Computed variants of a minibinder against TsaE

The target was the tRNA threonylcarbamoyladenosine biosynthesis protein TsaE from the Bacteroidota/Chlorobiota group.

Target sequence: MSSEKEFISESEEQTKKFAADFARSLKAGDVVCLEGDLGAGKTHFVKGMVTAFGIEESDVQSPTFTLINEYPGSIPLYHFDCYRMESVHEAIEIGAEEYFYGEGVSVIEWPERIRDIIPAEAVWITITSLAPTKRKFVIQQKGT

Starting binder sequence: MTREELERAFQELLERHQRVQQPKRRKLRDDSLGPEERAAVRAEAIEAYRAFWATALEMIAELQ

All structures and binding changes described here were computed predictions, not measurements.

Predicted affinity following F52V turned out much lower than that of the starting design. Phe52, in binder helix 2, had only grazed the target's Ile92 and Glu97, and valine kept no lasting contact. Despite gains elsewhere, the binder's Phe10 lost the target's His89 and Ile92, and its Tyr49 lost Tyr101. The large ring may have braced neighbouring interface residues in a way that a small, branched side chain could not.

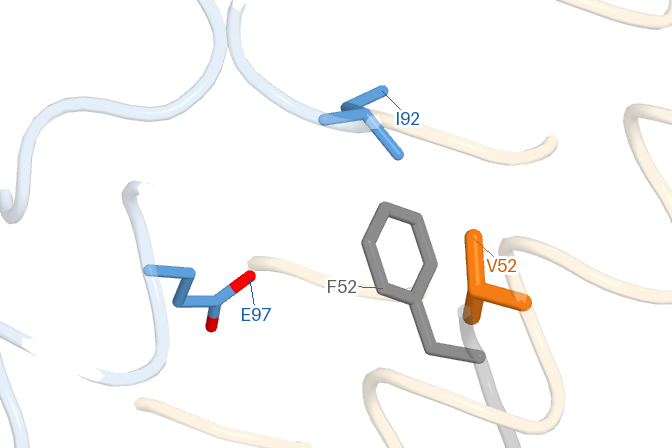
F52V beside the target's Ile92 and Glu97, with the old side chain in gray, the new one in orange and target residues in blue. In every panel, a dashed line is a polar contact in that particular model; only those that persist from model to model count as bonds in the text.

Once R29H+Y49W+L63V was introduced into the starting design, the binder was predicted to hold the target far more loosely. Arg29 in binder helix 1 had formed a salt bridge with the target's Asp30. In helix 2, Tyr49 had rested against the target's Glu97, Glu98 and Tyr101, while Leu63 brushed His89. The mutant could not be placed reliably on the target, so no single swap could be blamed.

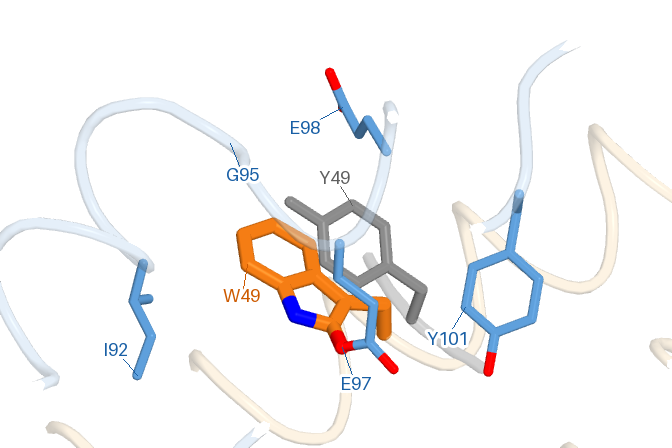
Y49W with the target's Ile92, Gly95, Glu97, Glu98 and Tyr101.

When Q21H was applied, binding was expected to weaken. Gln21 in binder helix 1 lay against the target's Tyr101 and hydrogen-bonded to it. Histidine did both as well, and the binder's Gln18 gained a hydrogen bond to the backbone of the target's Asp116. The contacts therefore did not explain the decline.

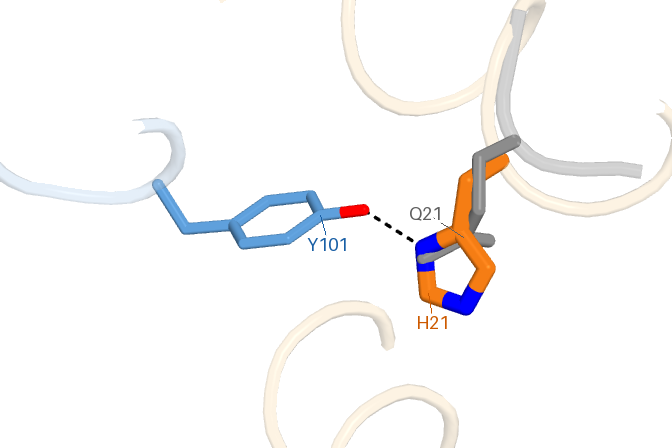
Q21H beside the target's Tyr101.

The Q11R mutant was a weaker predicted binder than the current lead, still the starting design. Gln11 in binder helix 1 had scarcely reached the target's Asp116, whereas arginine formed a salt bridge with it, and the binder's Arg29 also met the target's Glu121. The added charge pair brought no net benefit, for reasons the contacts left unclear.

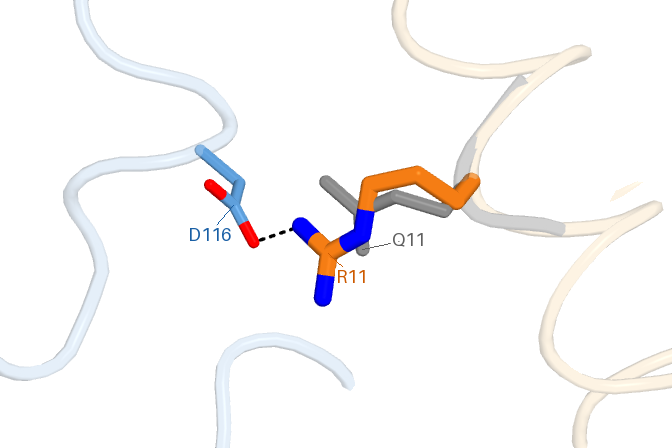
Q11R beside the target's Asp116.

Modelled affinity following Q64R turned out higher, and this mutant became the current lead. Gln64, at the binder's C-terminus, had made only glancing contact with the target's Glu93. The longer, positively charged arginine formed a salt bridge with it, plausibly fastening the end of helix 2. The binder's Ile60 also gained contact with Glu93, and its Arg29 with the target's Glu121.

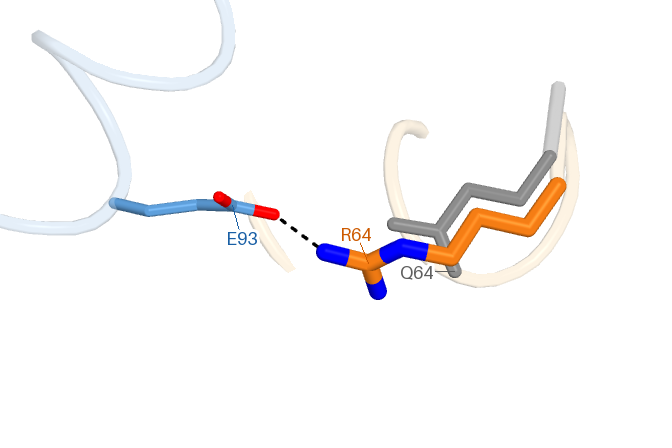
Q64R beside the target's Glu93.

With Q21M added to the current lead, the binder was predicted to bind more loosely. Methionine still lay against the target's Tyr101 but lacked the polar group for glutamine's hydrogen bond. The binder's Arg42 lost its salt bridge to the target's Glu103, while its Gln18 again bonded to the Asp116 backbone. Since histidine had kept the Tyr101 bond and also fared worse, the particular shape and polarity of glutamine probably mattered together.

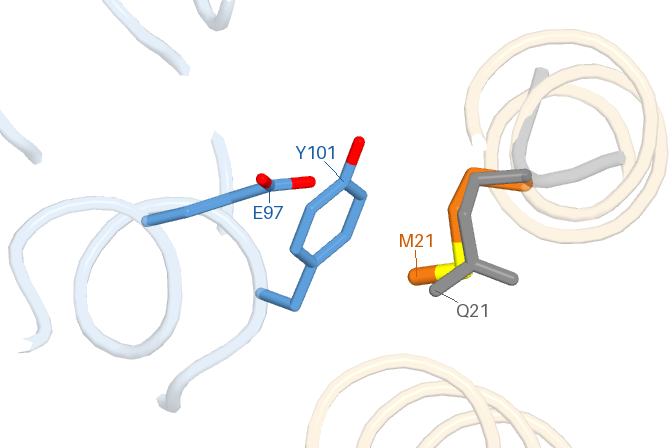
Q21M with the target's Glu97 and Tyr101.

When I46L+W53R was applied in binder helix 2, the interaction was expected to strengthen, and both swaps were carried forward. Ile46 had touched the target's Tyr101, and leucine reached Glu98 as well. Trp53 had covered the target's Ile92 and Gly95 and hydrogen-bonded to the Ile92 backbone. Arginine stayed against Gly95 and bonded to the backbones of both Ile92 and Glu93, as suits a side chain with several donors facing carbonyl oxygens. The binder's Ala56 and Leu57 now met the target's Ile92, although its Ile60 left Glu93. Neither swap was tested alone.

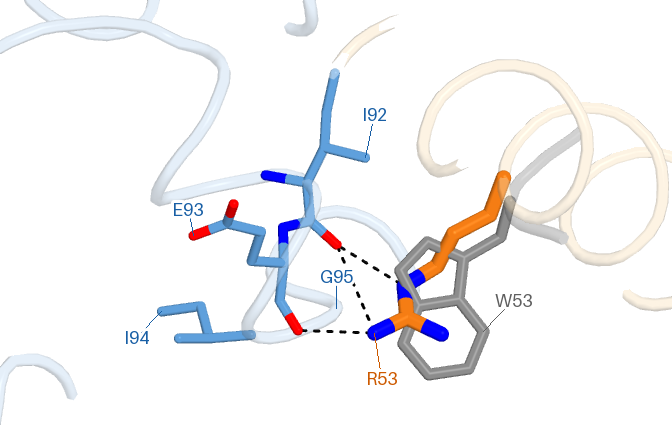
W53R with the target's Ile92, Glu93, Ile94 and Gly95.

The A56Y mutant was a far weaker predicted binder than the current lead. Ala56 in binder helix 2 sat against the target's Ile92. Tyrosine kept that contact and added both packing and a hydrogen bond with the target's His89. However, the binder's Leu57 lost Ile92 and Glu93, and its Tyr49 lost Tyr101, although Arg25 gained a hydrogen bond to that target tyrosine. The bulky ring probably wedged helix 2 away from a surface that alanine let it approach.

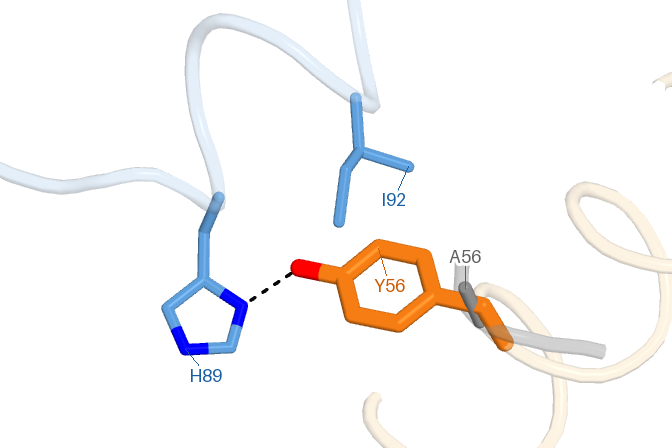
A56Y with the target's His89 and Ile92.

Computed affinity following L63Y turned out lower. Leu63, near the end of binder helix 2, had only skimmed the target's His89, and tyrosine made fuller contact with it. No other contact changed, so the cause of the decline was not evident.

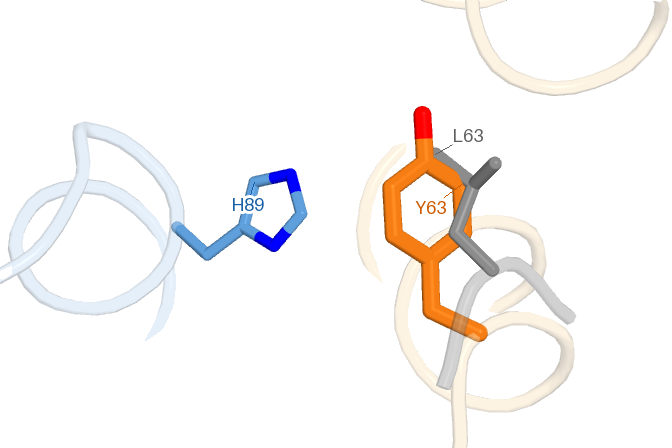
L63Y beside the target's His89.

Once F10L+R26Q+R29K was introduced in binder helix 1, the modelled hold on the target loosened. Phe10 had spanned the target's Val88, His89 and Ile92, but leucine reached only His89. Position 26 exchanged a marginal contact with the target's Thr144 for one with Glu121. Arg29 had made a backbone hydrogen bond with the target's Lys27 and touched Glu121, whereas lysine formed a salt bridge with Asp30. Reduced hydrophobic coverage was a possible cause, though the swaps were not separated.

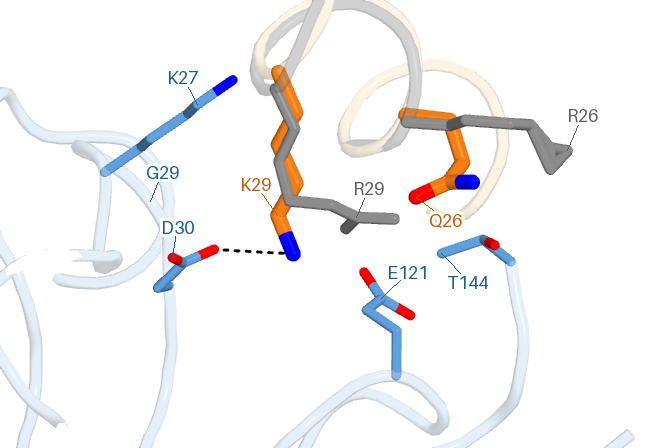
R29K and R26Q with the target's Lys27, Gly29, Asp30, Glu121 and Thr144.

When R25F+R64Q was applied, binding was predicted to weaken. Arg25 in binder helix 1 had run along the target's Tyr101, Pro119 and Glu121, forming a salt bridge with the glutamate. Phenylalanine met Phe100, Tyr101 and Pro119 but could not pair with a charge. The binder's Arg26 took over Glu121, and its Gln22 reached the target's Ala120. Restoring Gln64 reduced the Glu93 salt bridge to a hydrogen bond, and undoing that earlier gain could have accounted for some or all of the loss.

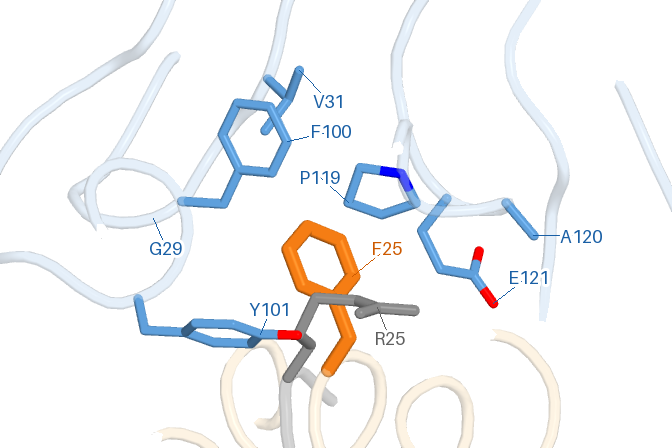
R25F with the target's Gly29, Val31, Phe100, Tyr101, Pro119, Ala120 and Glu121.

The R42M+Y49H+L57Y mutant, altered throughout binder helix 2, was a much weaker predicted binder than the current lead. Arg42 had hydrogen-bonded to the backbone of the target's Tyr101, which a methionine side chain cannot do. Tyr49 had covered the target's Glu97, Glu98 and Tyr101, and Leu57 had adjoined Ile92 and Glu93. No dependable bound arrangement emerged. As this had also happened with the mutant containing Y49W, Tyr49 may have been important, but it was never changed alone.

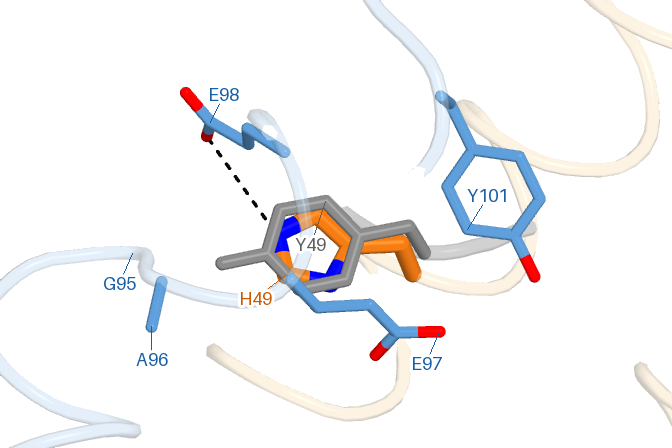
Y49H with the target's Gly95, Ala96, Glu97, Glu98 and Tyr101.

Predicted affinity following F10L+L14I+R26L turned out higher, and this helix 1 mutant became the current lead. Leu10 again touched only the target's His89. This time position 14, whose leucine had met only the target's Asp116, also reached Ile92 as an isoleucine. Leu26 gave up the faint contact with the target's Thr144, and the binder's Gln18 gained a hydrogen bond to Glu97. Ile14 may have restored the hydrophobic cover that Leu10 left missing, which would fit the different fates of the two F10L mutants, although no swap was isolated.

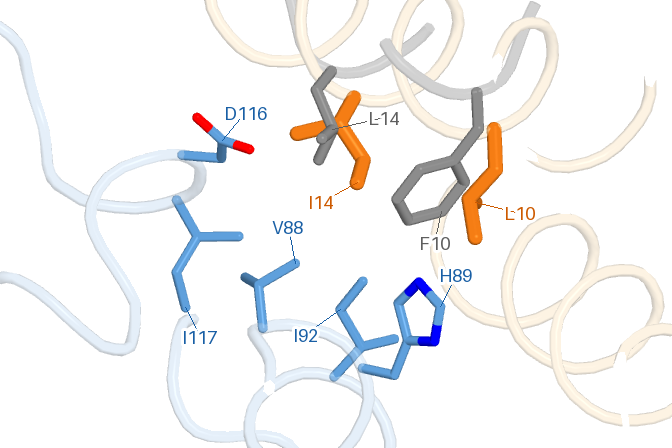
L14I and F10L with the target's Val88, His89, Ile92, Asp116 and Ile117.

With E15A+R29K+R50Y in place, the binder was predicted to bind about as before, and the swaps were not retained. Position 15 in helix 1 made no persistent contact as either residue. Lys29 kept the salt bridge to the target's Asp30 but not the backbone bond with Lys27. In helix 2, Tyr50 replaced arginine's salt bridge to the target's Glu98 with a hydrogen bond and packing, perhaps an even exchange. The binder's Gln11 lost a hydrogen bond it had by then formed with the target's Asp116.

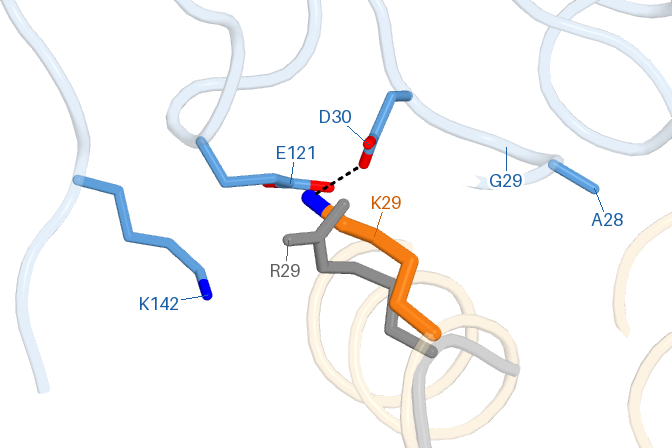
R29K with the target's Ala28, Gly29, Asp30, Glu121 and Lys142.

When R25H+A56Y was applied, binding was expected to weaken greatly. His25 still touched the target's Tyr101, Pro119 and Glu121 but lacked arginine's salt bridge. Tyr56 again added contact and a hydrogen bond with the target's His89. Amid other rearrangements, the binder's Leu10 lost His89, and its Gln18 and Arg29 lost their bonds with the target's Glu97 and Lys27. A56Y had caused a large drop by itself, so the cost of R25H remained uncertain.

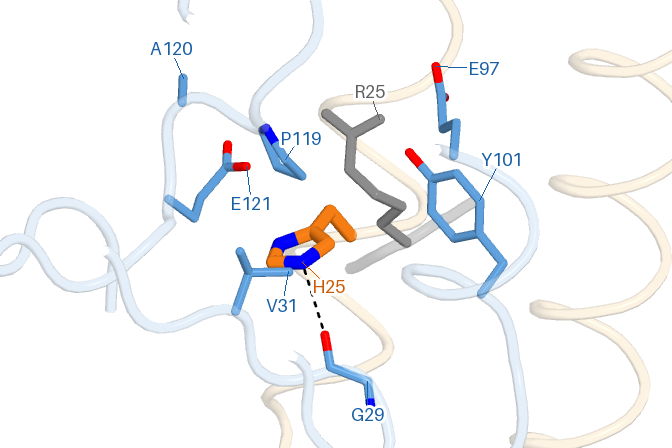
R25H with the target's Gly29, Val31, Glu97, Tyr101, Pro119, Ala120 and Glu121.

The R29K mutant was essentially no different from the current lead in predicted binding, and Arg29 stayed. Lysine preserved both the backbone hydrogen bond with the target's Lys27 and the salt bridge with Asp30, suggesting that either positive side chain could serve.

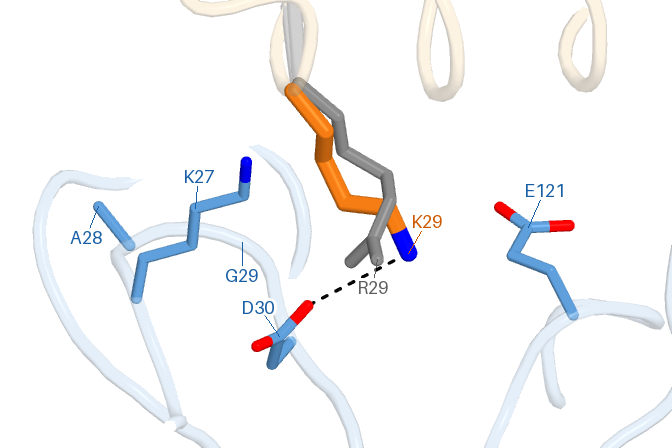
R29K with the target's Lys27, Ala28, Gly29, Asp30 and Glu121.

Modelled affinity following R29K+L33A was about unchanged, and the pair was not kept. Lys29 held the same two bonds and also touched the target's Gly29. Position 33, in the loop between the binder's helices, had no regular target contact as leucine or alanine, which probably explained its tolerance.

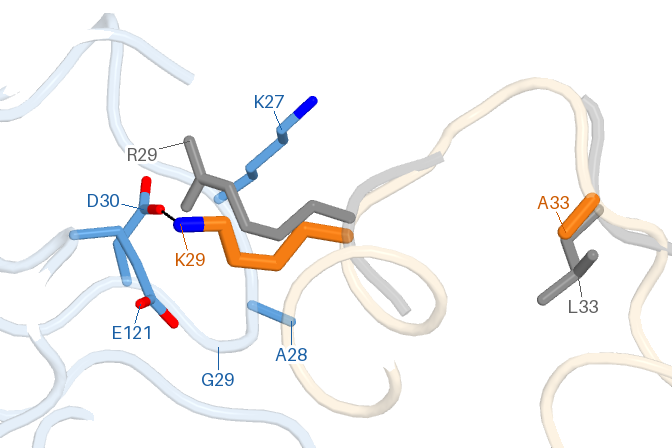
R29K and L33A with the target's Lys27, Ala28, Gly29, Asp30 and Glu121.

Once A48G was introduced, the binder was expected to bind much as before, and the current lead stood. Neither residue at this helix 2 position engaged the target. Glycine tends to destabilize helices, but no clear penalty appeared here.

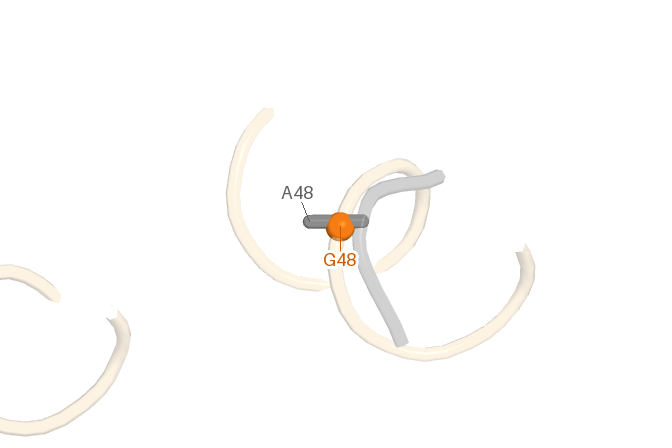
A48G, with no target residue close enough to be drawn.

When Q11L was applied, predicted binding persisted at about the same level, and the swap was not adopted. Leucine only brushed the target's Asp116, where the binder's Gln11 had made a hydrogen bond. Together with the poorer result for arginine, this suggested that a polar link from position 11 offered little.

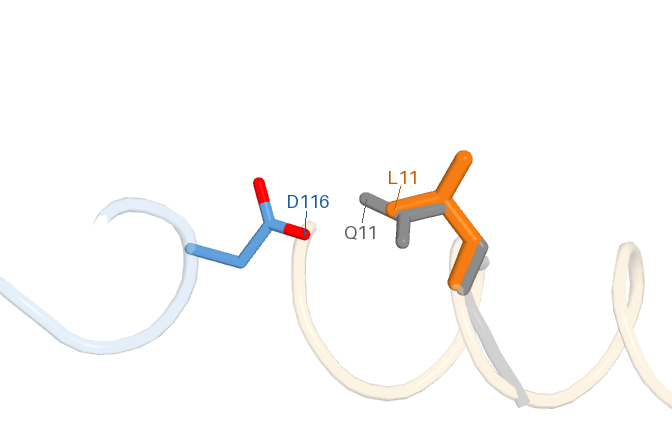
Q11L beside the target's Asp116.

The best design overall carried F10L+L14I+R26L+I46L+W53R+Q64R. It had a confidently modelled interface and was predicted to bind far better than the starting design.

Final binder sequence: MTREELERALQELIERHQRVQQPKRLKLRDDSLGPEERAAVRAEALEAYRAFRATALEMIAELR

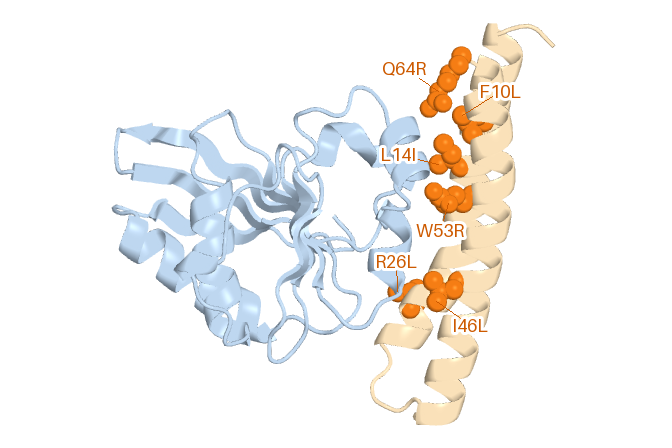
The whole final complex, with the target in pale blue, the binder in pale orange and side chains that differ from the start as orange spheres.

The predictions favored a binder that covered the target's His89 and Ile92 with aliphatic side chains at positions 10, 14, 57 and 60 and a small alanine at 56. Around the target's Glu97, Glu98 and Tyr101, they favored keeping Gln21 and Tyr49, accompanied by hydrogen bonds from His17, Gln18 and Arg42 and packing from Ala45 and Leu46. Positive side chains suited several acidic target sites: Arg64 at Glu93, the only gain traced to a single swap, Arg25 at Glu121, and arginine or lysine at position 29 for Asp30. Arg53, introduced together with Leu46, supplied donors to the target's backbone at Ile92 and Glu93.

The predictions disfavored tyrosine at binder positions 56 and 63, arginine at 11, histidine or methionine at 21, and valine in place of Phe52, even though that ring made little direct contact. Binder positions 15, 33 and 48 tolerated the swaps tried. Added contacts alone did not ensure better predicted binding, particularly when they displaced those the binder already made.